Scientist: The target is Sigma-70 region 2 from Eubacteriales: MDDDKIVELFWQRAESAIRETEKKYTRYIKYIAYRILGNHEDAEECENDVYLKTWNSIPPNRPNVLPAFLAKITRNLALDKYDKLKAKKRGAGQVDIVLEELSDCIPDPDSVSDLADEFALSKAISEFLHTLPEQTCNVFVRRYWYMSTNREIASLYHISETNVGSILHRTRILLKDYLEKEGFTI

The starting minibinder is: MTREELFEYLGLTEEEAEAFLTGEGTDEIRVKLVELLQKTDDEEIRRFIRFFYIMLSISKFVYNR

A model of the two together, with the target as the first chain:
């Protein structure tokens, strides 16, 4: 179908406009999206968003060169999706969440400023962990070393997520108190 | 962020990251992080280094159990 006819189908609000666009341009759109997103699953999702965006943009747009119009929409949506995926990967990992949970247990830089201070901290934490009941210690290690989620820990040890949260909360308070008694400034 | 991404963010080599995960050769990592902590005013980097100290300490506990 000629591009002018496809654009007119969009203006007529005929859903066949989407089918005709896909029939003619699916490989072109996927290629552009794939070049930015790096995998076929994300490129296919992006392609679907392109058709929806085109439907909502024509009207009032009446593109003279339909493939150029589609390419612009595809790049913008793919770059937006790429930026969201990149931000999610950096911020959605367990490191940031675990770091925030431990923020009240993290020694002041003045308390751990050289290698001797680091060895003293390591020894203190090891001694602390040896004082814990076995399940408490296992939950703490699973959370902060293996970075398992509270849900995964709950499933592994057959306890509730709420119980996991309570164990971790109490243990962080105990760790803070222990490190302060050992001379660290928290 | 994944643990591998944290290692890269802190400037650890692939060999150092693998040594950390197996409990071997961690002293070199500790020296590197102490040096980085002394050089940086970036509070986010300082938070990550202090967190990494806790992880190294737990690693020592895990592998000496």
């Amino acid at each position: 179908m000629d591009d002018d006819k496809i654009v007119e189908l969009f203006w007529q609000r005929a859903e066949s406009a989407i089918r005709e666009t896909e029939k003619k341009y699916t490989r072109y759109i996927k290629y552009i999206a794939y070049r930015i997103l790096g995998n076929h699953e994300d490129a296919e999702e992006c392609e679907n968003d392109v058709y929806l965006k085109t439907w909502n943009s024509i009207p009032p747009n009446r593109p003279n060169v339909l493939p150029a119009f589609l390419a612009k929409i595809t790049r913008n949506l793919a770059l937006d999706k790429y930026d969201k995926l990149k931000a999610k990967k950096r911020g959605a990992g367990q490191v940031d969440i675990v770091l925030e949970e431990l923020s009240d247990c993290i020694p002041d830089p003045d308390s751990v400023s050289d290698l001797a201070d680091e060895f003293a901290l390591s020894k203190a934490i090891s001694e602390f962990l040896h004082t814990l009941p076995e399940q408490t210690c296992n939950v703490f290690v699973r959370r902060y070393w293996y970075m398992s989620t509270n849900r995964e820990i709950a499933s592994l040890y057959h306890i509730s997520e709420t119980n996991v949260g309570s164990i971790l909360h109490r243990t962080r308070i105990l760790l803070k108190d222990y490190l302060e008694k050992e001379g660290f400034t928290i | 962020m994944t643990r591998e991404e944290l290692f890269e963010y802190l400037g650890l080599t692939e060999e150092e990251a693998e040594a950390f995960l197996t409990g071997e050769g961690t002293d070199e990592i500790r020296v590197k992080l102490v040096e980085l902590l002394q050089k940086t005013d970036d509070e986010e980097i300082r938070r990550f280094i202090r967190f990494f100290y806790i992880m190294l300490s737990i690693s020592k506990f895990v592998y000496n159990r």

Colleague: All the structures and binding effects here come from computation, not measurement.

Scientist: The first trial makes the binder substitutions Glu5→Ile/Val31→Ser/Phe61→Asn. Glu5 has no steady contact, Val31 touches target Leu115, and Phe61 lies against target Leu129, His130, Cys137 and Val141. What happens?

Colleague: The variant is expected to be a weaker binder, and it cannot be placed reliably on the target. Replacing two hydrophobic contacts with small polar groups is the likely cost.

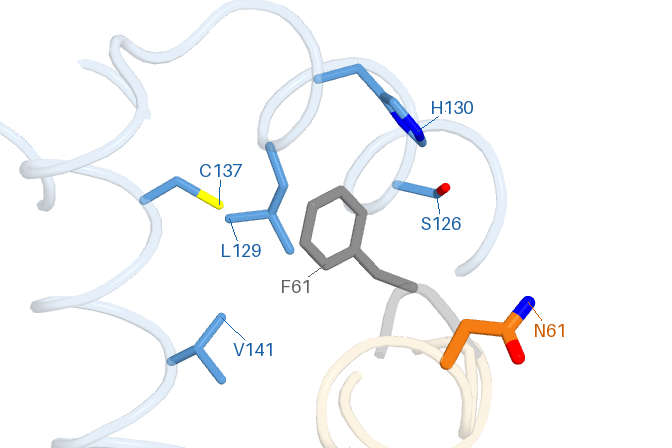
Phe61→Asn near target Leu129, His130, Cys137 and Val141, overlaid on the earlier pose, with the old side chain gray, the new one orange and target residues blue. The close-ups each come from a single predicted structure, whose polar contacts are dashed; a bond that most other predictions lack is treated as absent in the text.

Scientist: What about Ser57→Lys? This serine, in binder helix 4, sits against target Ser122 and Ile125.

Colleague: That is expected to reduce affinity greatly. No dependable binding arrangement emerges, perhaps because lysine is too long for a site that serine fits closely.

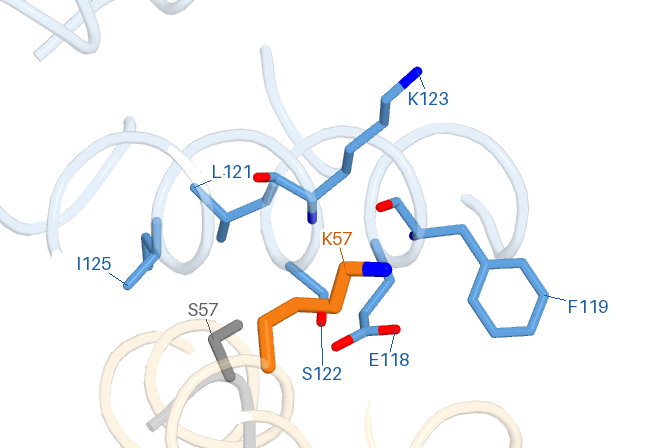
Ser57→Lys, overlaid on the earlier pose, near target Glu118, Ser122 and Ile125.

Scientist: Next is Thr22→Lys/Ile54→Phe. Thr22 has no steady partner, while Ile54 touches target Leu102, Ile106 and Ile125.

Colleague: The pair is expected to enhance affinity and becomes the baseline. Phe54 keeps those contacts and also reaches target Phe140, Tyr144 and Leu175, while binder Arg46 gains a salt bridge to target Asp110. Lys22 stays out of contact. The ring probably fills a hydrophobic pocket more completely, though neither substitution is tested alone.

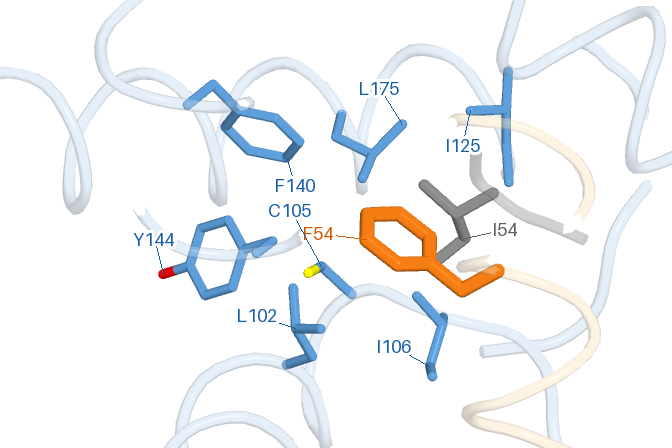
Ile54→Phe among target Leu102, Ile106, Ile125, Phe140, Tyr144 and Leu175.

Scientist: And Leu6→Phe/Arg50→Glu? Leu6 only grazes target Val95. Arg50 lies along the target's Ile106–Pro109 loop and hydrogen-bonds to the backbone of Ser103, Ile106 and Pro107.

Colleague: Expect a much weaker binder, with an uncertain position on the target. Glutamate cannot donate hydrogen bonds to backbone carbonyls, and it brings negative charge near target Asp108. That may explain it, but Phe6 could contribute.

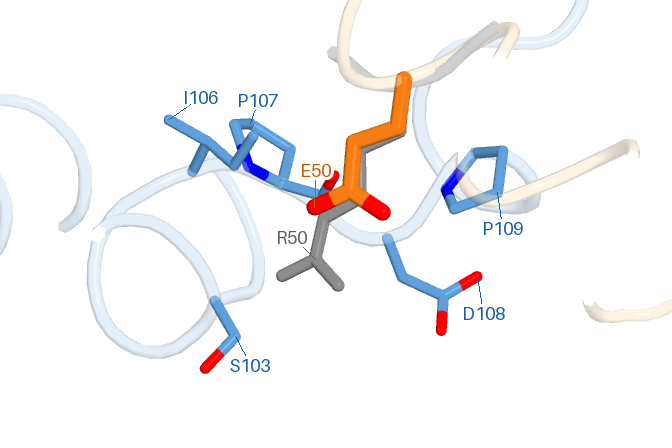
Arg50→Glu, overlaid on the earlier pose, beside target Ser103 and the Ile106–Pro109 loop.

Scientist: How does Phe52→Tyr fare? It is in helix 4 but has no lasting target contact.

Colleague: It is expected to reduce affinity sharply. Tyr52 makes no contact either, yet binder Met1 loses target Val95 and Asp96, and binder Arg3 loses its hydrogen bond to the backbone of target Trp145. The hydroxyl might disturb the binder's own packing and shift its N-terminus.

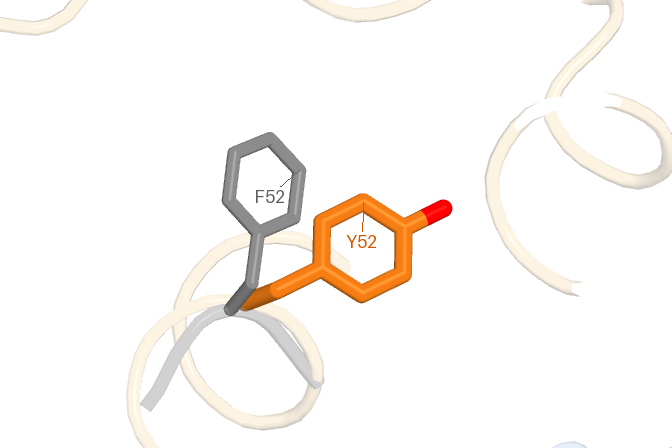
Phe52→Tyr, with no target residue close enough to draw.

Scientist: Now Phe48→Tyr/Phe51→Leu/Tyr53→Leu, all in helix 4. On the target, Phe48 touches Val95 and Leu99, Phe51 touches those plus Val98, Leu102 and Met147, and Tyr53 meets Val112 and Glu118.

Colleague: This is expected to be a much stronger binder, so all three enter the baseline. Tyr48 keeps its hydrophobic contacts and adds a hydrogen bond to target Asp96. Leu51 retains target Leu99 and Met147, and Leu53 retains Glu118. The new bond may help, and the smaller leucines may let the helix settle better, but the credit cannot be divided.

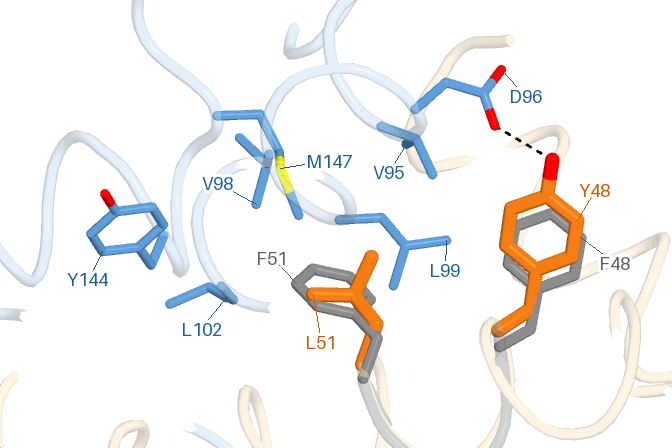
Phe51→Leu and Phe48→Tyr near target Val95, Asp96, Leu99 and Met147.

Scientist: What of Arg50→Glu/Phe54→Tyr? Arg50 now touches target Pro109 and Val112 and forms a salt bridge with Glu118. Phe54 occupies the hydrophobic pocket.

Colleague: Together they are expected to reduce affinity considerably. Glu50 touches target Ile106 and Pro109 but loses the salt bridge, and Tyr54 loses Ile106 and Tyr144. Both reversing the charge and putting a hydroxyl in a nonpolar pocket are plausible costs.

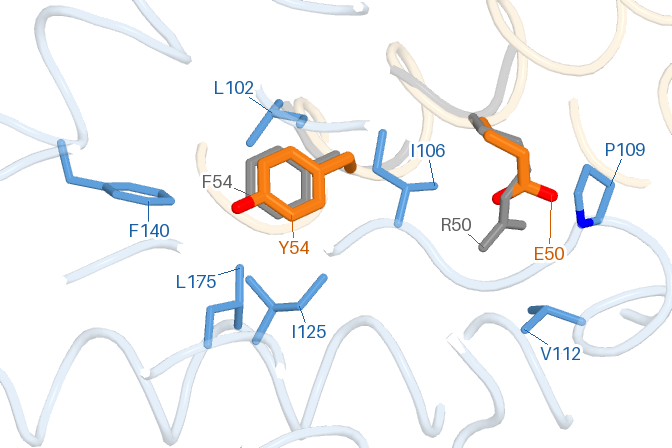
Phe54→Tyr and Arg50→Glu near target Leu102, Ile106, Pro109, Ile125 and Phe140.

Scientist: Does Ser57→Lys behave differently on this baseline? The serine still touches target Ile125 and now hydrogen-bonds to Ser122.

Colleague: It is again expected to be a weaker binder. Lys57 gains a salt bridge to target Glu118 and contact with Leu121, but both it and binder Arg30 lack the earlier hydrogen bonds to target Ser122. The new charge pair apparently does not make up for that disruption.

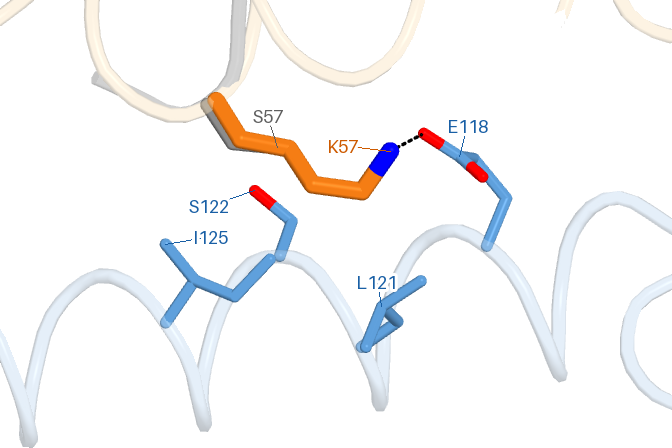
Ser57→Lys beside target Glu118, Leu121, Ser122 and Ile125.

Scientist: Then Leu6→Ala/Leu51→Ile/Lys60→Phe. Leu6 rests on target Val95, Leu51 on Leu99 and Met147, and Lys60 just brushes Ser126.

Colleague: The set is expected to reduce affinity. Ala6 loses its contact, Ile51 trades target Met147 for Val98 and Leu102, and Phe60 stays marginal. Binder Met1 also leaves target Val95, while binder Arg3 and Leu21 stop packing against Trp145. Looser support from the first two helices may be responsible.

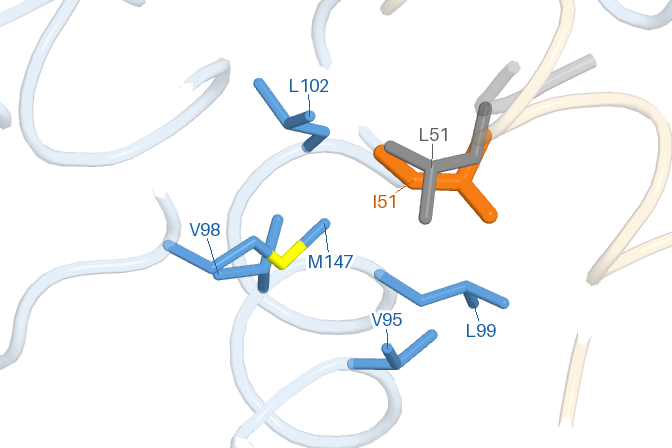
Leu51→Ile near target Val98, Leu99, Leu102 and Met147.

Scientist: What does Leu21→Met do alone? The leucine, in helix 2, leans on target Trp145.

Colleague: It is expected to make a weaker binder. Met21 has no steady contact, and binder Arg3 stops packing against target Arg90 and Trp145. On this baseline, the more flexible side chain may hold that edge less well.

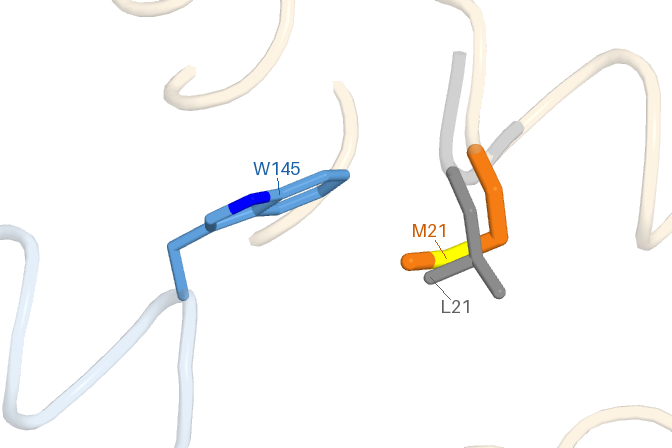
Leu21→Met near target Trp145.

Scientist: How about Tyr48→Leu/Phe54→Asn? Tyr48 touches target Val95 and Leu99 and bonds to Asp96, while Phe54 fills the pocket lined by target Leu102, Ile125 and Phe140.

Colleague: These are expected to reduce affinity severely, and the binder has no well-defined placement. Leucine cannot make the hydrogen bond, and asparagine is small and polar for that pocket, so both probably hurt.

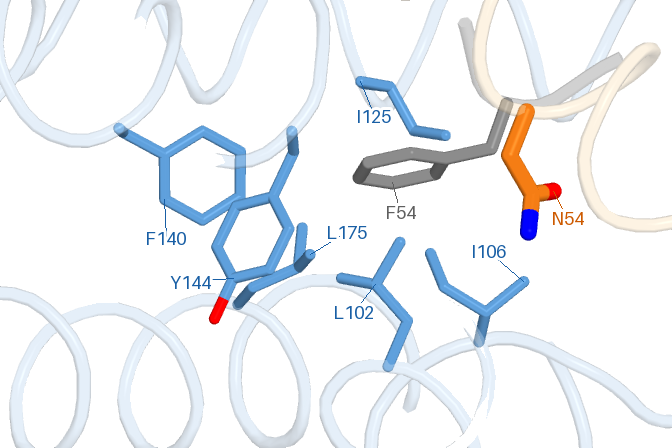
Phe54→Asn with target Leu102, Ile106, Ile125, Phe140, Tyr144 and Leu175.

Scientist: And Ser57→Asn/Ser59→Tyr? Ser57 meets target Ser122 and Ile125, and Ser59 sits against Trp145.

Colleague: A much weaker binder is expected. Both new residues keep those partners, including the hydrogen bond to target Ser122, but binder Arg3 and Leu21 lose their packing against target Trp145. The bulky tyrosine may crowd them out, although Asn57 could also fit poorly.

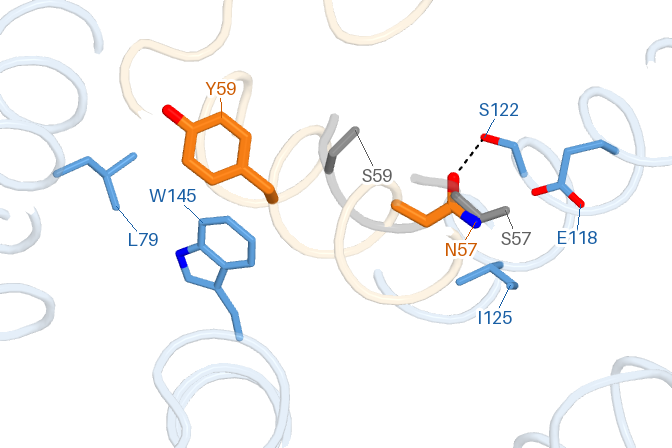
Ser57→Asn and Ser59→Tyr near target Ser122, Ile125 and Trp145.

Scientist: Next comes Leu21→Met/Leu53→Met/Val62→Glu. Leu21 touches target Trp145, Leu53 touches Glu118, and Val62 lies against Trp145 and Tyr146.

Colleague: This combination is expected to reduce affinity. The methionines keep their partners, but Glu62 has no lasting contact, and binder Leu51 loses target Met147. A carboxylate probably suits that aromatic patch poorly, though Met21 alone is also unfavorable on this baseline.

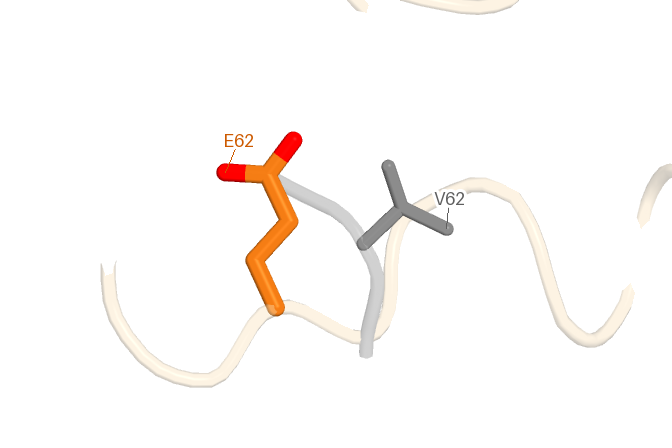
Val62→Glu, with the old binder overlaid on the new pose and no target residue close enough to draw.

Scientist: What follows from Arg46→Lys/Tyr48→Ala/Phe54→Tyr? Arg46 touches target Pro109 and pairs with Asp110, Tyr48 spans Val95, Asp96 and Leu99, and Phe54 sits in the pocket.

Colleague: The variant is expected to be a far weaker binder. Lys46 and Ala48 have no steady contacts, and Tyr54 loses target Ile106, Phe140 and Tyr144. Binder Arg47 also loses its salt bridge to target Glu100. The damage is probably shared, with lysine keeping arginine's charge but not its interaction.

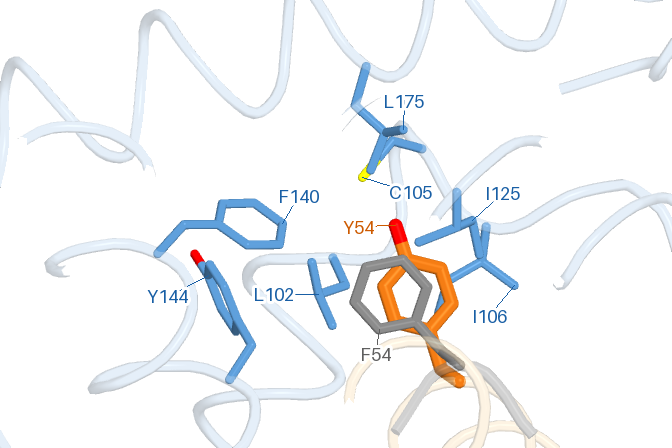
Phe54→Tyr among target Leu102, Ile106, Ile125, Phe140, Tyr144 and Leu175.

Scientist: What about Leu36→Lys, in helix 3? The leucine has no regular contact with the target.

Colleague: It is expected to enhance affinity and joins the baseline. Lys36 also stays off the target. Its neighbor Leu37 gains contact with target Ser113, and binder Arg3 moves away from the like charge of target Arg90. The contacts give no clear explanation, though extra positive charge might suit this acidic stretch of the target.

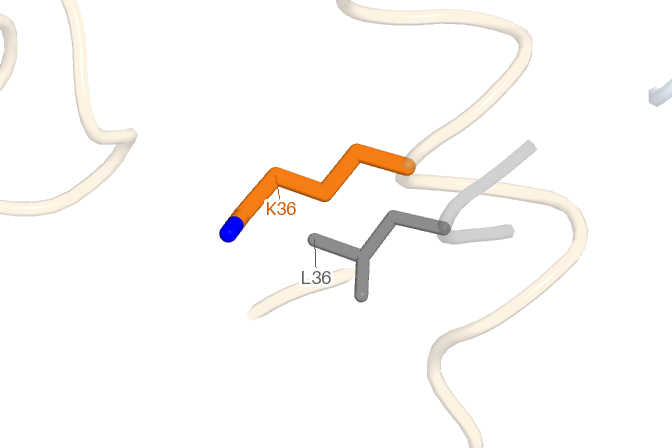
Leu36→Lys, with no target residue near enough to show.

Scientist: Now Glu43→Lys/Ser57→Lys/Phe61→Tyr. Glu43 has no steady partner, Ser57 bonds to target Ser122, and Phe61 touches Ser126, Leu129, His130 and Cys137.

Colleague: They are expected to reduce affinity substantially. Lys43 makes no contact, and Tyr61 keeps only target Leu129 and Cys137. Lys57 again pairs with target Glu118, while binder Arg50 loses that salt bridge and Arg30 loses its bond to target Ser122. The lysine may be displacing existing interactions.

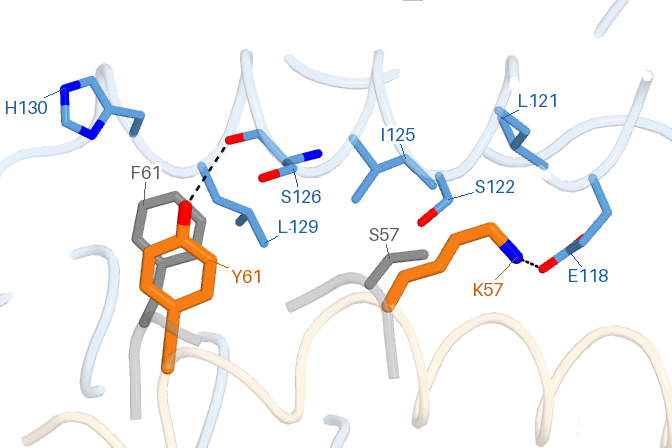
Phe61→Tyr and Ser57→Lys near target Glu118, Ser122, Ile125, Leu129 and His130.

Scientist: And Met55→Leu/Ser59→Ala? Both residues touch target Trp145, and Met55 also reaches Met147.

Colleague: That pair is expected to give a weaker binder. Both keep their partners, but binder Phe54 loses target Tyr144, Ile58 loses Leu129, and Lys60 loses its hydrogen bond to Ser126. Other contacts appear, so the cause is unclear; helix 4 may sit a little differently.

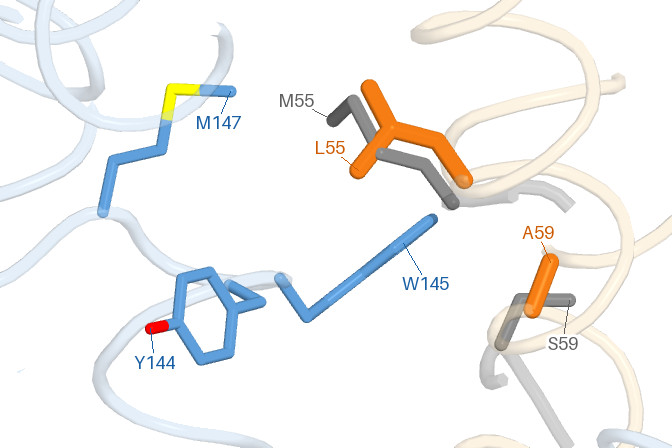
Met55→Leu and Ser59→Ala beside target Tyr144, Trp145 and Met147.

Scientist: What does Leu21→Met do with Lys36 present? Leu21 now only skims target Trp145.

Colleague: It is expected to leave affinity about unchanged, so the baseline stands. Met21 touches target Lys88 and Trp145, without evident benefit. Leucine contributes little contact here, which may be why replacing it costs less than before.

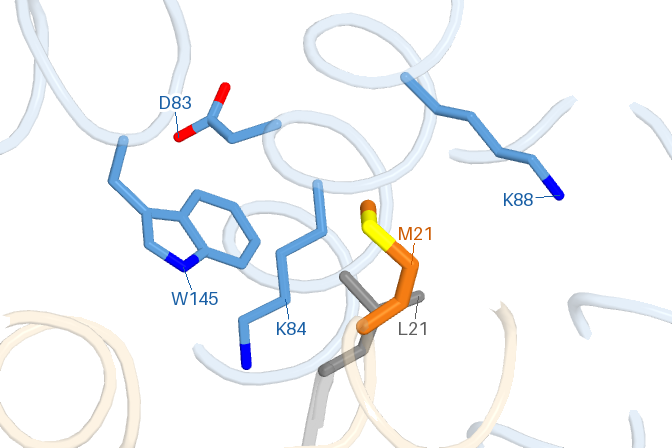
Leu21→Met near target Lys88 and Trp145.

Scientist: Which design comes out best overall?

Colleague: The one carrying Thr22→Lys/Leu36→Lys/Phe48→Tyr/Phe51→Leu/Tyr53→Leu/Ile54→Phe, expected to be a much stronger binder than the start: MTREELFEYLGLTEEEAEAFLKGEGTDEIRVKLVEKLQKTDDEEIRRYIRLFLFMLSISKFVYNR

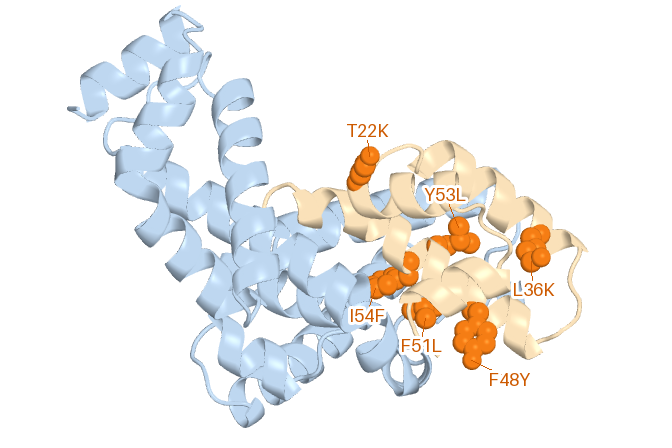
The final complex, with the target pale blue, the binder pale orange and side chains that differ from the start as orange spheres.

Scientist: So what does this target want from a binder?

Colleague: The predictions favor an interface carried by binder helix 4. Phenylalanine at 54 fills the pocket around target Leu102, Ile125 and Phe140, and phenylalanine at 61 covers target Leu129 and Cys137. Tyrosine at 48 combines packing with a hydrogen bond to target Asp96, with leucines at 51 and 53 alongside. Binder Met55, Ile58, Ser59 and Val62 surround target Trp145.

They also favor binder arginines at 30, 46, 47 and 50, facing target Glu118, Asp110 and Glu100, and a small serine at 57 bonding to target Ser122.

They argue against lysine at 57, glutamate at 50, polar groups at 54, 61 or 62, and bulk at 59, although only the lysine is tested alone. Positions off the interface matter too: the predictions prefer lysine to leucine at 36, and phenylalanine to tyrosine at 52.